User: A tryptophan near the C-terminus stands out at this site on a Kre9/Knh1-like N-terminal domain-containing protein from Fomitopsidaceae fungi.

The target: MPYYSLLCLILTLANALTLDTPSTAWEVGDNTTVNWSSTSEDPSTFALQLYEIYYNQLYTVSDDVATSLGSLTFPVPVVSQGSAWTLRAVNASDTTQAPYAQSGVFGIWAI

The starting nanobody: EVQLVESGGGVVQPGGSLRLSCVASRIGYRMGVAAWYRQTPGNQRDWLATIFPDGRTYYADSVKGRFTVSRDNAKNTVYLQMNSLRPEDTALYYCRDDRVPYWGQGTLVTVSS

Folding the sequences together gives this model.
């Protein structure tokens, strides 16, 4: 049964988790909402990170987000401003692995 | 006290094109990671596009294929070429640079028949 088992494994390795890219610039002092879509085959939890892709800066928003929530609202953190921020959903137990999902680019600005 | 100055806005019909420009107010200032945003009254500023000093670009899905961000580092200028304009592109357009902590006055784009 290796053919049937391999086909099932390939299907279960397809990650459907997607993080929505914020459509508006974030401003420190505001609350913001991150949205994502998922299936029951995705990991049940993830760490939500901000990753700035030009200067390679990392900020962890939460290290224990339930995937089934579909969204999270939180205060915009005090991070370096710029227009090269992304969101990442990662394995909280091993952040050296590739992210489960990564958003497109957006901006974070101080007031 | 560096400011960014947006220009090139105007009134166009649907399907039209405009090219916006962004320059720094101080001679010799070198822009870093630059981006374009737009805003309608009562709403937050929407991110449109980002361009790195090395020329890498990123686009919002809403403008991908219609808008092109570019830069001329010798002129210290960043551009936004807007094609196939739609009424929903009507907004005040801003540029940002990663080291200038202020929004400029913006340049108004109106797309109407």
């Amino acid at each position: 049964m290796p053919y049937y088992s391999l086909l099932c494994l390939i299907l279960t390795l397809a990650n459907a988790l997607t993080l929505d890219t914020p459509s508006t610039a974030w401003e420190v002092g505001d609350n913001t909402t991150v949205n994502w879509s998922s299936t029951s085959e995705d990991p049940s939890t993830f760490a939500l990170q901000l990753y700035e892709i030009y200067y390679n800066q990392l900020y962890t928003v939460s290290d224990d987000v339930a995937t089934s929530l579909g969204s999270l609202t939180f205060p915009v953190p005090v991070v370096s401003q710029g227009s090269a921020w992304t969101l990442r959903a990662v394995n909280a137990s091993d952040t050296t692995q590739a992210p489960y999902a990564q958003s497109g680019v957006f901006g974070i600005w101080a007031i | 006290e560096v400011q960014l100055v947006e220009s090139g806005g105007g009134v166009v019909q649907p399907g039209g094109s405009l090219r916006l420009s962004c320059v720094a107010s101080r001679i010799g200032y070198r822009m870093g990671v630059a981006a374009w945003y737009r805003q309608t009254p009562g709403n937050q500023r929407d991110w449109l596009a980002t361009i790195f000093p090395d020329g890498r670009t990123y686009y919002a899905d809403s403008v991908k294929g219609r808008f092109t961000v570019s830069r001329d580092n010798a002129k210290n200028t960043v551009y936004l070429q807007m094609n196939s304009l739609r009424p929903e592109d009507t907004a005040l357009y801003y540029c940002r640079d990663d080291r200038v902590p202020y929004w400029g006055q913006g340049t108004l784009v109106t797309v109407s028949s």

How do they meet?

Expert: Structures and outcomes here are computed rather than measured, with binding changes reflecting how a structure predictor scores each variant's interface. Numbering is sequential along each chain. Binder Tyr37 and Arg96 lie against that tryptophan, target Trp109, while CDR1 and CDR2 meet target Tyr54.

User: What does p.Phe52Leu + p.Pro53Ile do in CDR2? Phe52 touches target Ile53, Tyr54 and Ala84; Pro53 touches Tyr54.

Expert: Predicted binding is reduced. Both still reach target Tyr54, but Leu52 misses Ala84, perhaps because it is smaller than the ring.

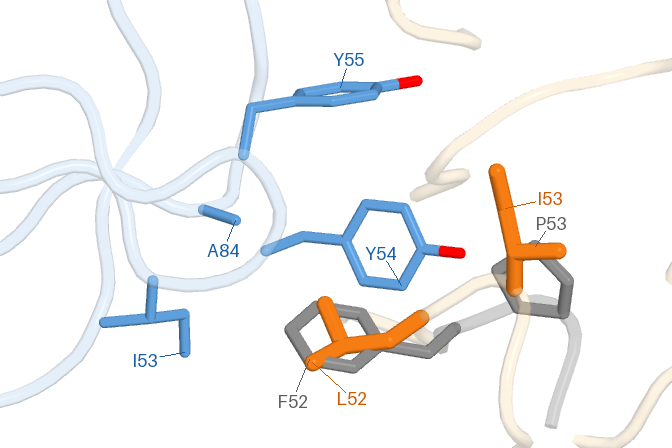
Replacements p.Phe52Leu + p.Pro53Ile beside target Ile53, Tyr54, Tyr55 and Ala84, with old side chains gray, new ones orange and target residues blue. Here and below, any dashes link polar atoms that lie close in one sampled model; a bond that most other predictions lack is treated as absent in the text.

User: And p.Asp97Ile, where CDR3 grazes target Trp109?

Expert: It is inferior by the score. The grazing contact persists, but binder Asp98 loses its hydrogen bond to target Tyr55 and nears the like-charged Glu52, suggesting a shifted loop.

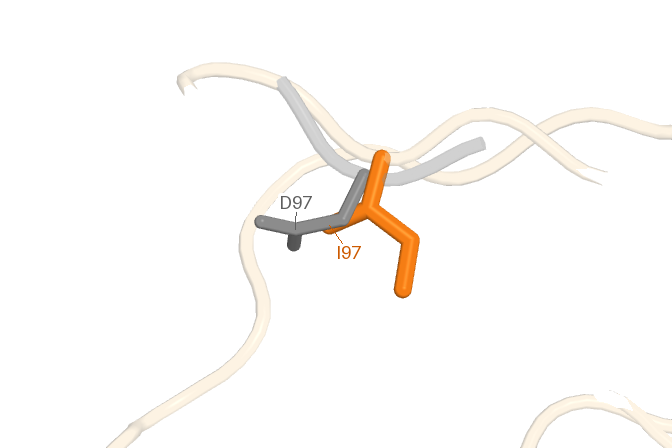
The site of p.Asp97Ile.

User: What about p.Met31Ile + p.Phe52Leu? Met31, in CDR1, has no steady contact; Phe52 meets the patch around target Tyr54.

Expert: Predicted binding is essentially unchanged, so the starting design remains the incumbent. Leu52 again misses target Ala84, and framework backbone bonds disappear. New contacts from binder Asp98 to target Gly82 and Ser83 may compensate.

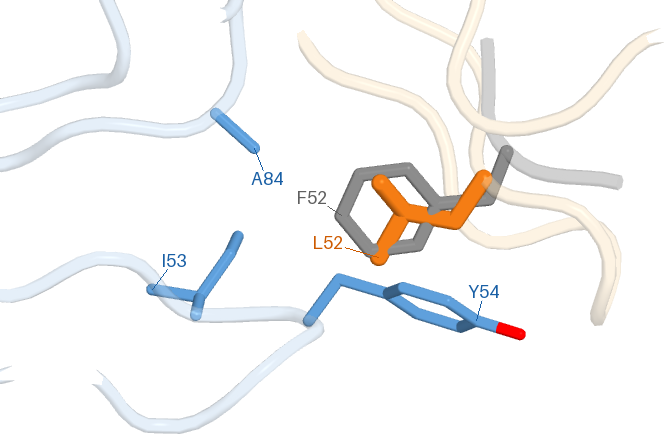
Replacement p.Phe52Leu beside target Ile53, Tyr54 and Ala84.

User: In CDR3, Val100 brushes target Gln81 and Trp109. How does p.Val100Leu fare?

Expert: It is superior by the score and becomes the incumbent. Leu100 makes a backbone hydrogen bond to target Gln81, so the side chain probably helps by positioning the loop.

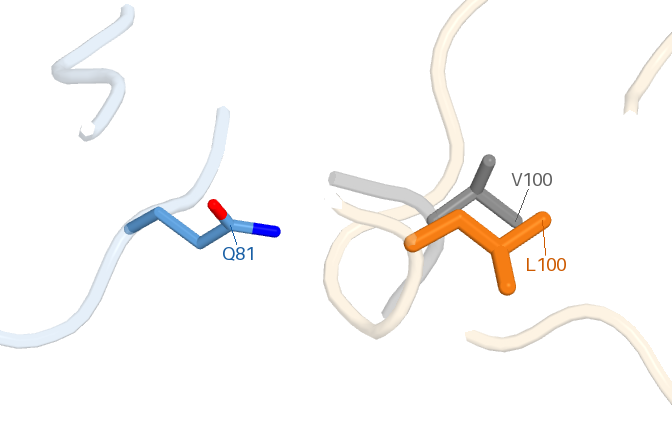
Replacement p.Val100Leu beside target Gln81.

User: Next is p.Thr50Ile + p.Asp97Glu. CDR2's Thr50 hydrogen-bonds to target Ser83's backbone; Asp97 skims Gln81 and Trp109.

Expert: Predicted binding is greatly reduced. Ile50 rests against target Ser83 and Val105 but lacks a hydroxyl for that bond, and binder Tyr37 also loses its bond to Ser83. Glu97, still skimming Trp109, may share the blame.

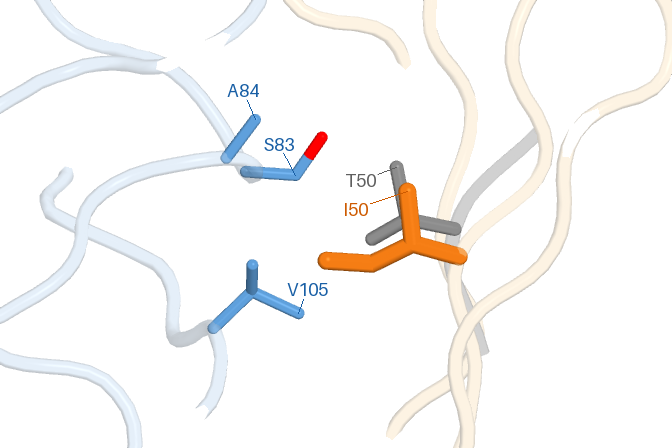
Replacement p.Thr50Ile beside target Ser83, Ala84 and Val105.

User: And p.Pro53Met + p.Leu100Arg, at the contacts with target Tyr54 and Gln81 respectively?

Expert: This is expected to be a much weaker binder. No reliable complex emerges, so contacts cannot explain why.

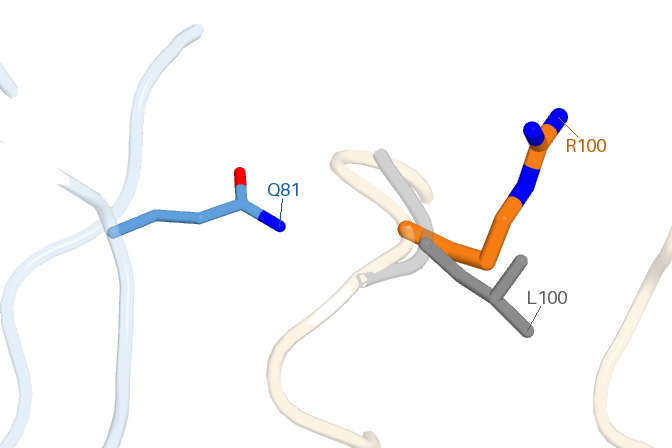
Replacement p.Leu100Arg near target Gln81, overlaid on the incumbent's pose.

User: What if p.Pro53Thr alone alters that contact with target Tyr54?

Expert: The variant is inferior by the score. Thr53 gains a hydrogen bond to Tyr54, which may not repay losing proline's packing and rigidity.

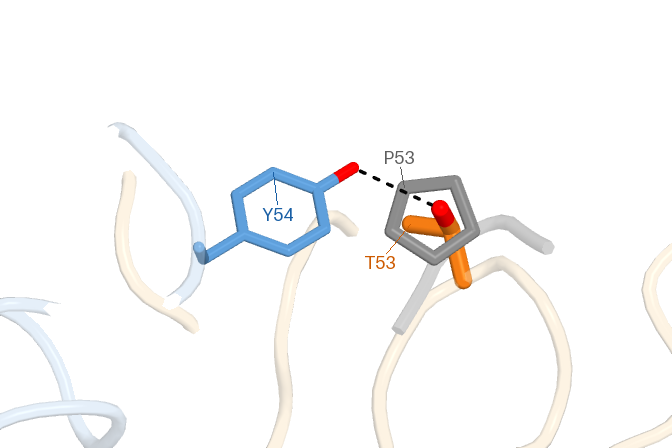
Replacement p.Pro53Thr beside target Tyr54.

User: And p.Val33Asn + p.Pro53Thr? CDR1's Val33 also leans on target Tyr54.

Expert: Predicted binding is improved, and both are carried forward. Asn33 lies against Tyr54 while Thr53 bonds to it. Binder Arg96 gains hydrogen bonds to target Gln81 and the Ala110 backbone, although binder Tyr37 and Thr50 lose theirs to Ser83. Since Thr53 alone scores lower, Asn33 makes the difference in this pairing, possibly by reseating the nanobody.

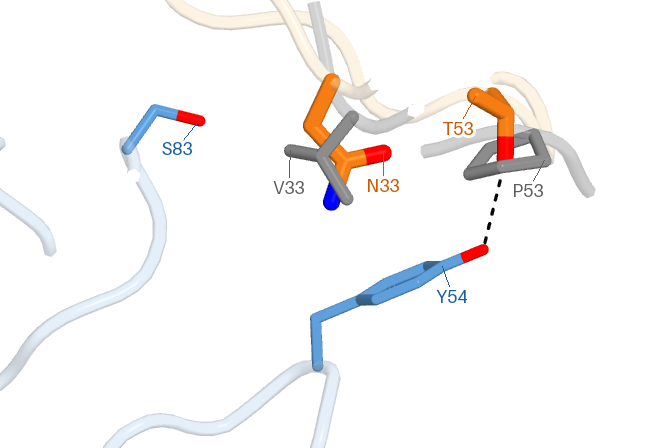
Replacements p.Val33Asn + p.Pro53Thr beside target Tyr54 and Ser83.

User: How about p.Arg96Leu + p.Asp97Glu in CDR3? Arg96 has those bonds and lies on target Trp109, which Asp97 skims.

Expert: The pair is far inferior by the score. Leu96 touches target Trp109 and Ile111 but cannot replace arginine's hydrogen bonds, a plausible cost. The salt bridge from binder Arg45 to target Glu27 also goes, and Glu97's share is unknown.

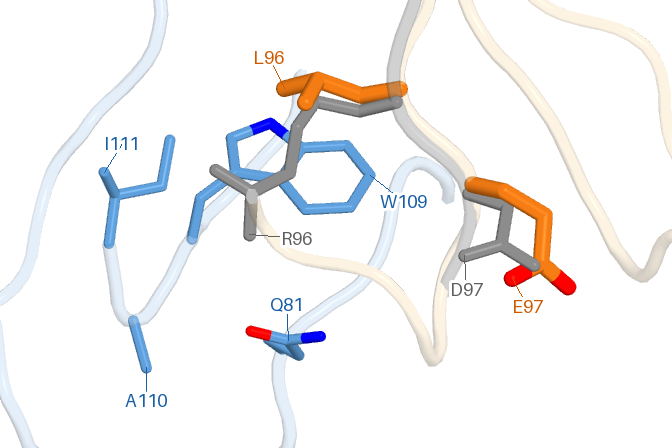
Replacements p.Arg96Leu + p.Asp97Glu beside target Gln81, Trp109, Ala110 and Ile111.

User: Consider p.Arg96Gln + p.Pro101Trp. Beside Arg96's contacts, CDR3's Pro101 lightly touches target Gln81, Ala110 and Ile111.

Expert: Predicted binding is sharply reduced, with no dependable pose. Glutamine lacks arginine's reach and charge, and tryptophan might crowd the loop.

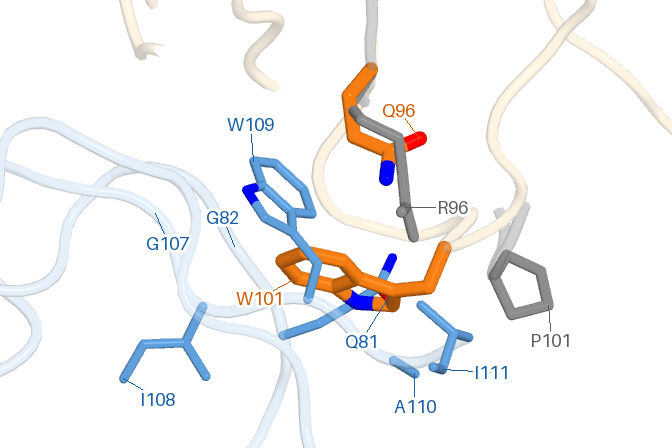
Replacements p.Arg96Gln + p.Pro101Trp near target Gln81, Trp109, Ala110 and Ile111, overlaid on the incumbent's pose.

User: What about p.Met31Ile alone, given that Met31 has no steady target contact?

Expert: A much weaker binder is expected. Ile31 makes no steady contact either, and binder Asp98 merely gains one with target Ser83. The contacts explain neither the drop nor why the earlier pairing with Leu52 is tolerated.

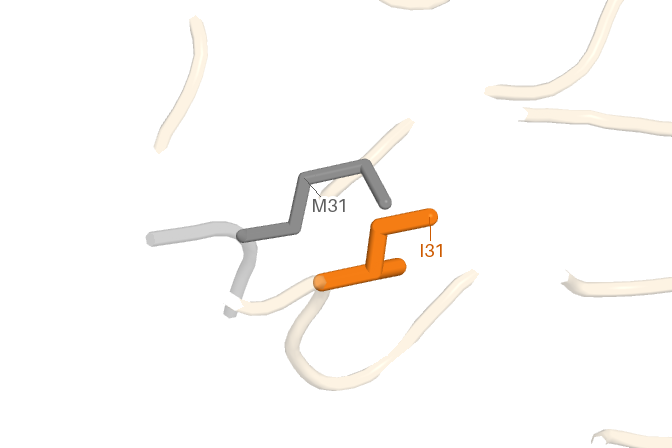
The site of p.Met31Ile.

User: Next comes p.Ala34Gly + p.Asp98Ser. CDR1's Ala34 grazes target Ser83; CDR3's Asp98 touches Gly82 and bonds to Gln81 and Ser83.

Expert: It is markedly inferior by the score and cannot be placed reliably. Glycine may loosen the fold, or serine may hold the target loop less well.

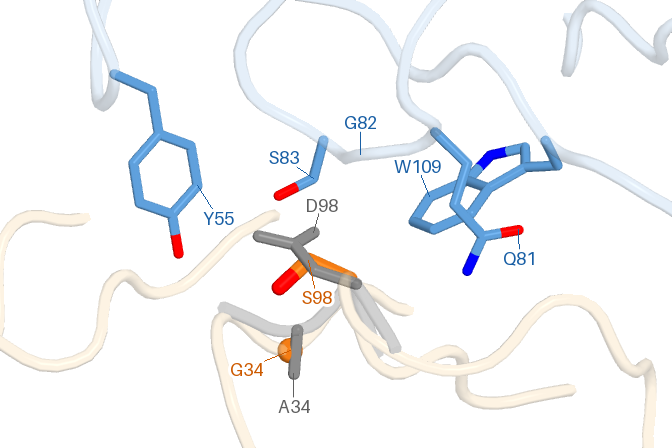
Replacements p.Ala34Gly + p.Asp98Ser near target Tyr55, Gln81, Gly82, Ser83 and Trp109, overlaid on the incumbent's pose.

User: And p.Tyr58Phe + p.Asp97Val? CDR2's Tyr58 rests on target Val105; Asp97 skims Gln81 and Trp109.

Expert: Predicted binding is reduced. Phe58 keeps its contact, but binder Asp98 and Leu100 lose their backbone bonds to target Gln81. That suggests Val97 disturbs CDR3, though this trial does not isolate it.

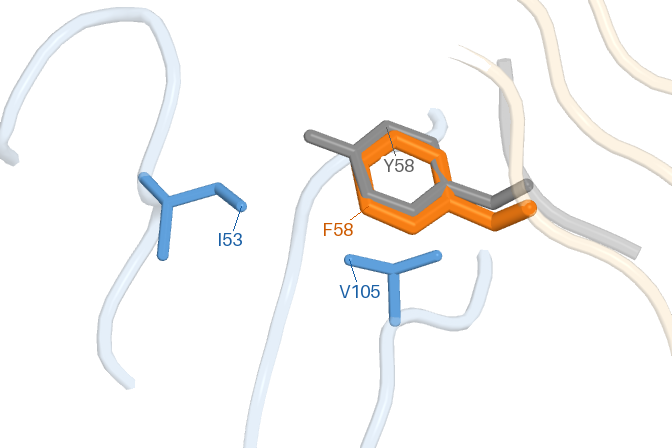
Replacement p.Tyr58Phe beside target Ile53 and Val105.

User: What of p.Arg99Val + p.Leu100Ile? In CDR3, Arg99 brushes target Gln81, to which Leu100 makes a backbone bond.

Expert: Expect a far weaker binder. The pose is too uncertain to read, though adjacent beta-branched residues could strain the loop.

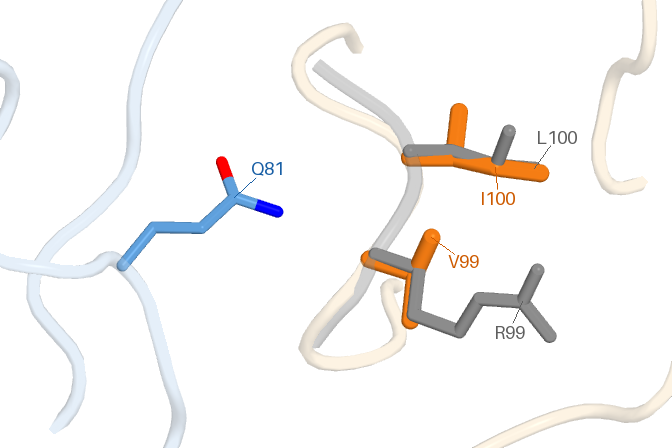
Replacements p.Arg99Val + p.Leu100Ile near target Gln81, overlaid on the incumbent's pose.

User: And p.Ala34Val + p.Leu100Ile, at the light contact with target Ser83 and that bond to Gln81?

Expert: This pair is superior by the score and becomes the incumbent. Both contacts stay the same, so the gain is unexplained and neither replacement earns sole credit. Ile100 is evidently acceptable here, casting suspicion on Val99 in the previous trial.

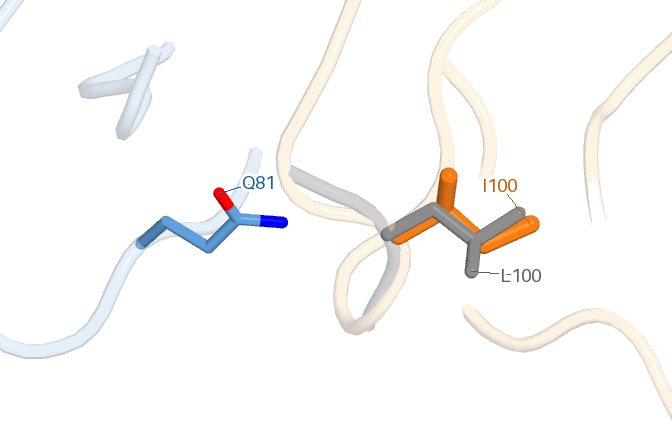
Replacement p.Leu100Ile beside target Gln81.

User: How does p.Thr53Tyr + p.Arg96Gln do? Thr53 bonds to target Tyr54; Arg96 engages Gln81, Trp109 and Ala110.

Expert: Predicted binding is heavily reduced, and no trustworthy pose results. Losing arginine's bonds may matter, as may tyrosine's bulk.

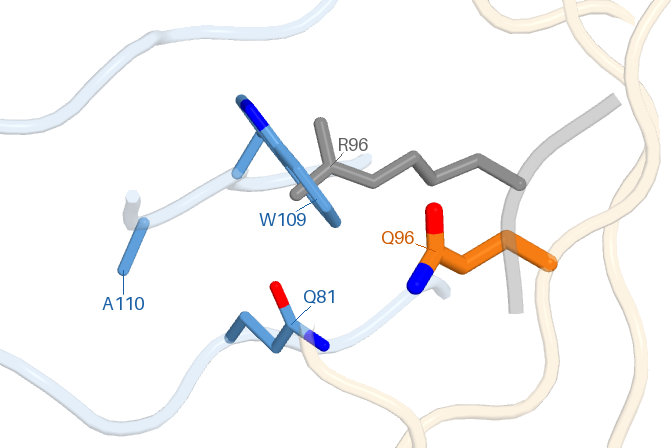
Replacement p.Arg96Gln near target Gln81, Trp109 and Ala110.

User: And p.Tyr58Asn + p.Arg96Lys, changing the ring on target Val105 and the same arginine?

Expert: It is far inferior by the score, again without a reliable pose. Lysine keeps the charge but lacks the flat, multiply bonding guanidinium group, while asparagine offers little hydrophobic surface. Either could be responsible.

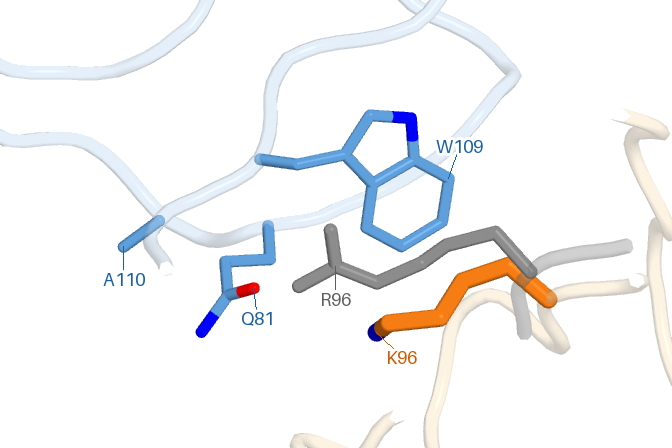
Replacement p.Arg96Lys near target Gln81, Trp109 and Ala110.

User: Which design is best overall?

Expert: The one with p.Val33Asn + p.Ala34Val + p.Pro53Thr + p.Val100Ile. It has a confidently modelled interface and is expected to be a much stronger binder than the starting design.

Its sequence: EVQLVESGGGVVQPGGSLRLSCVASRIGYRMGNVAWYRQTPGNQRDWLATIFTDGRTYYADSVKGRFTVSRDNAKNTVYLQMNSLRPEDTALYYCRDDRIPYWGQGTLVTVSS

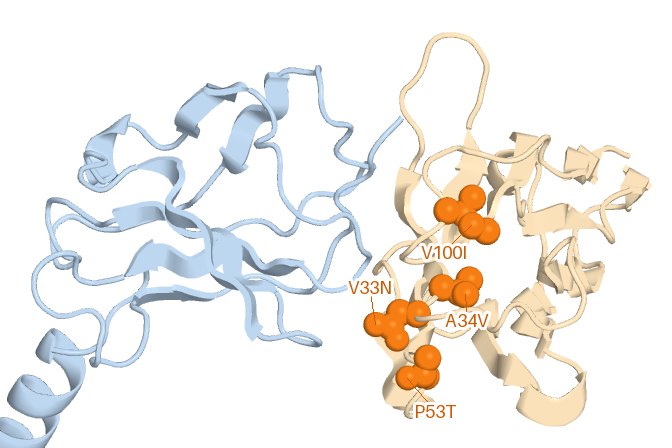
The whole final complex, target pale blue and binder pale orange, with side chains that differ from the start as orange spheres.

User: What does this target want from a binder?

Expert: The predictions favor surrounding target Trp109 with binder Tyr37, Trp103 and Arg96, the arginine also bonding to Gln81 and Ala110. They favor CDR3 backbone bonds to target Gln81, with aspartate at binder positions 97 and 98 and leucine or isoleucine at 100. Target Tyr54 suits binder Asn33 and Thr53 together, beside Phe52, while Val105 takes the ring of binder Tyr58. Binder Arg45 and Trp47, untested by replacement, pair their backbones with target Ala25 and Ser23.

They disfavor introducing Thr53 without Asn33, or Ile31 alone in the later design. Every variant replacing binder Arg96 or Asp97 also scores lower, although Arg96 is never changed on its own.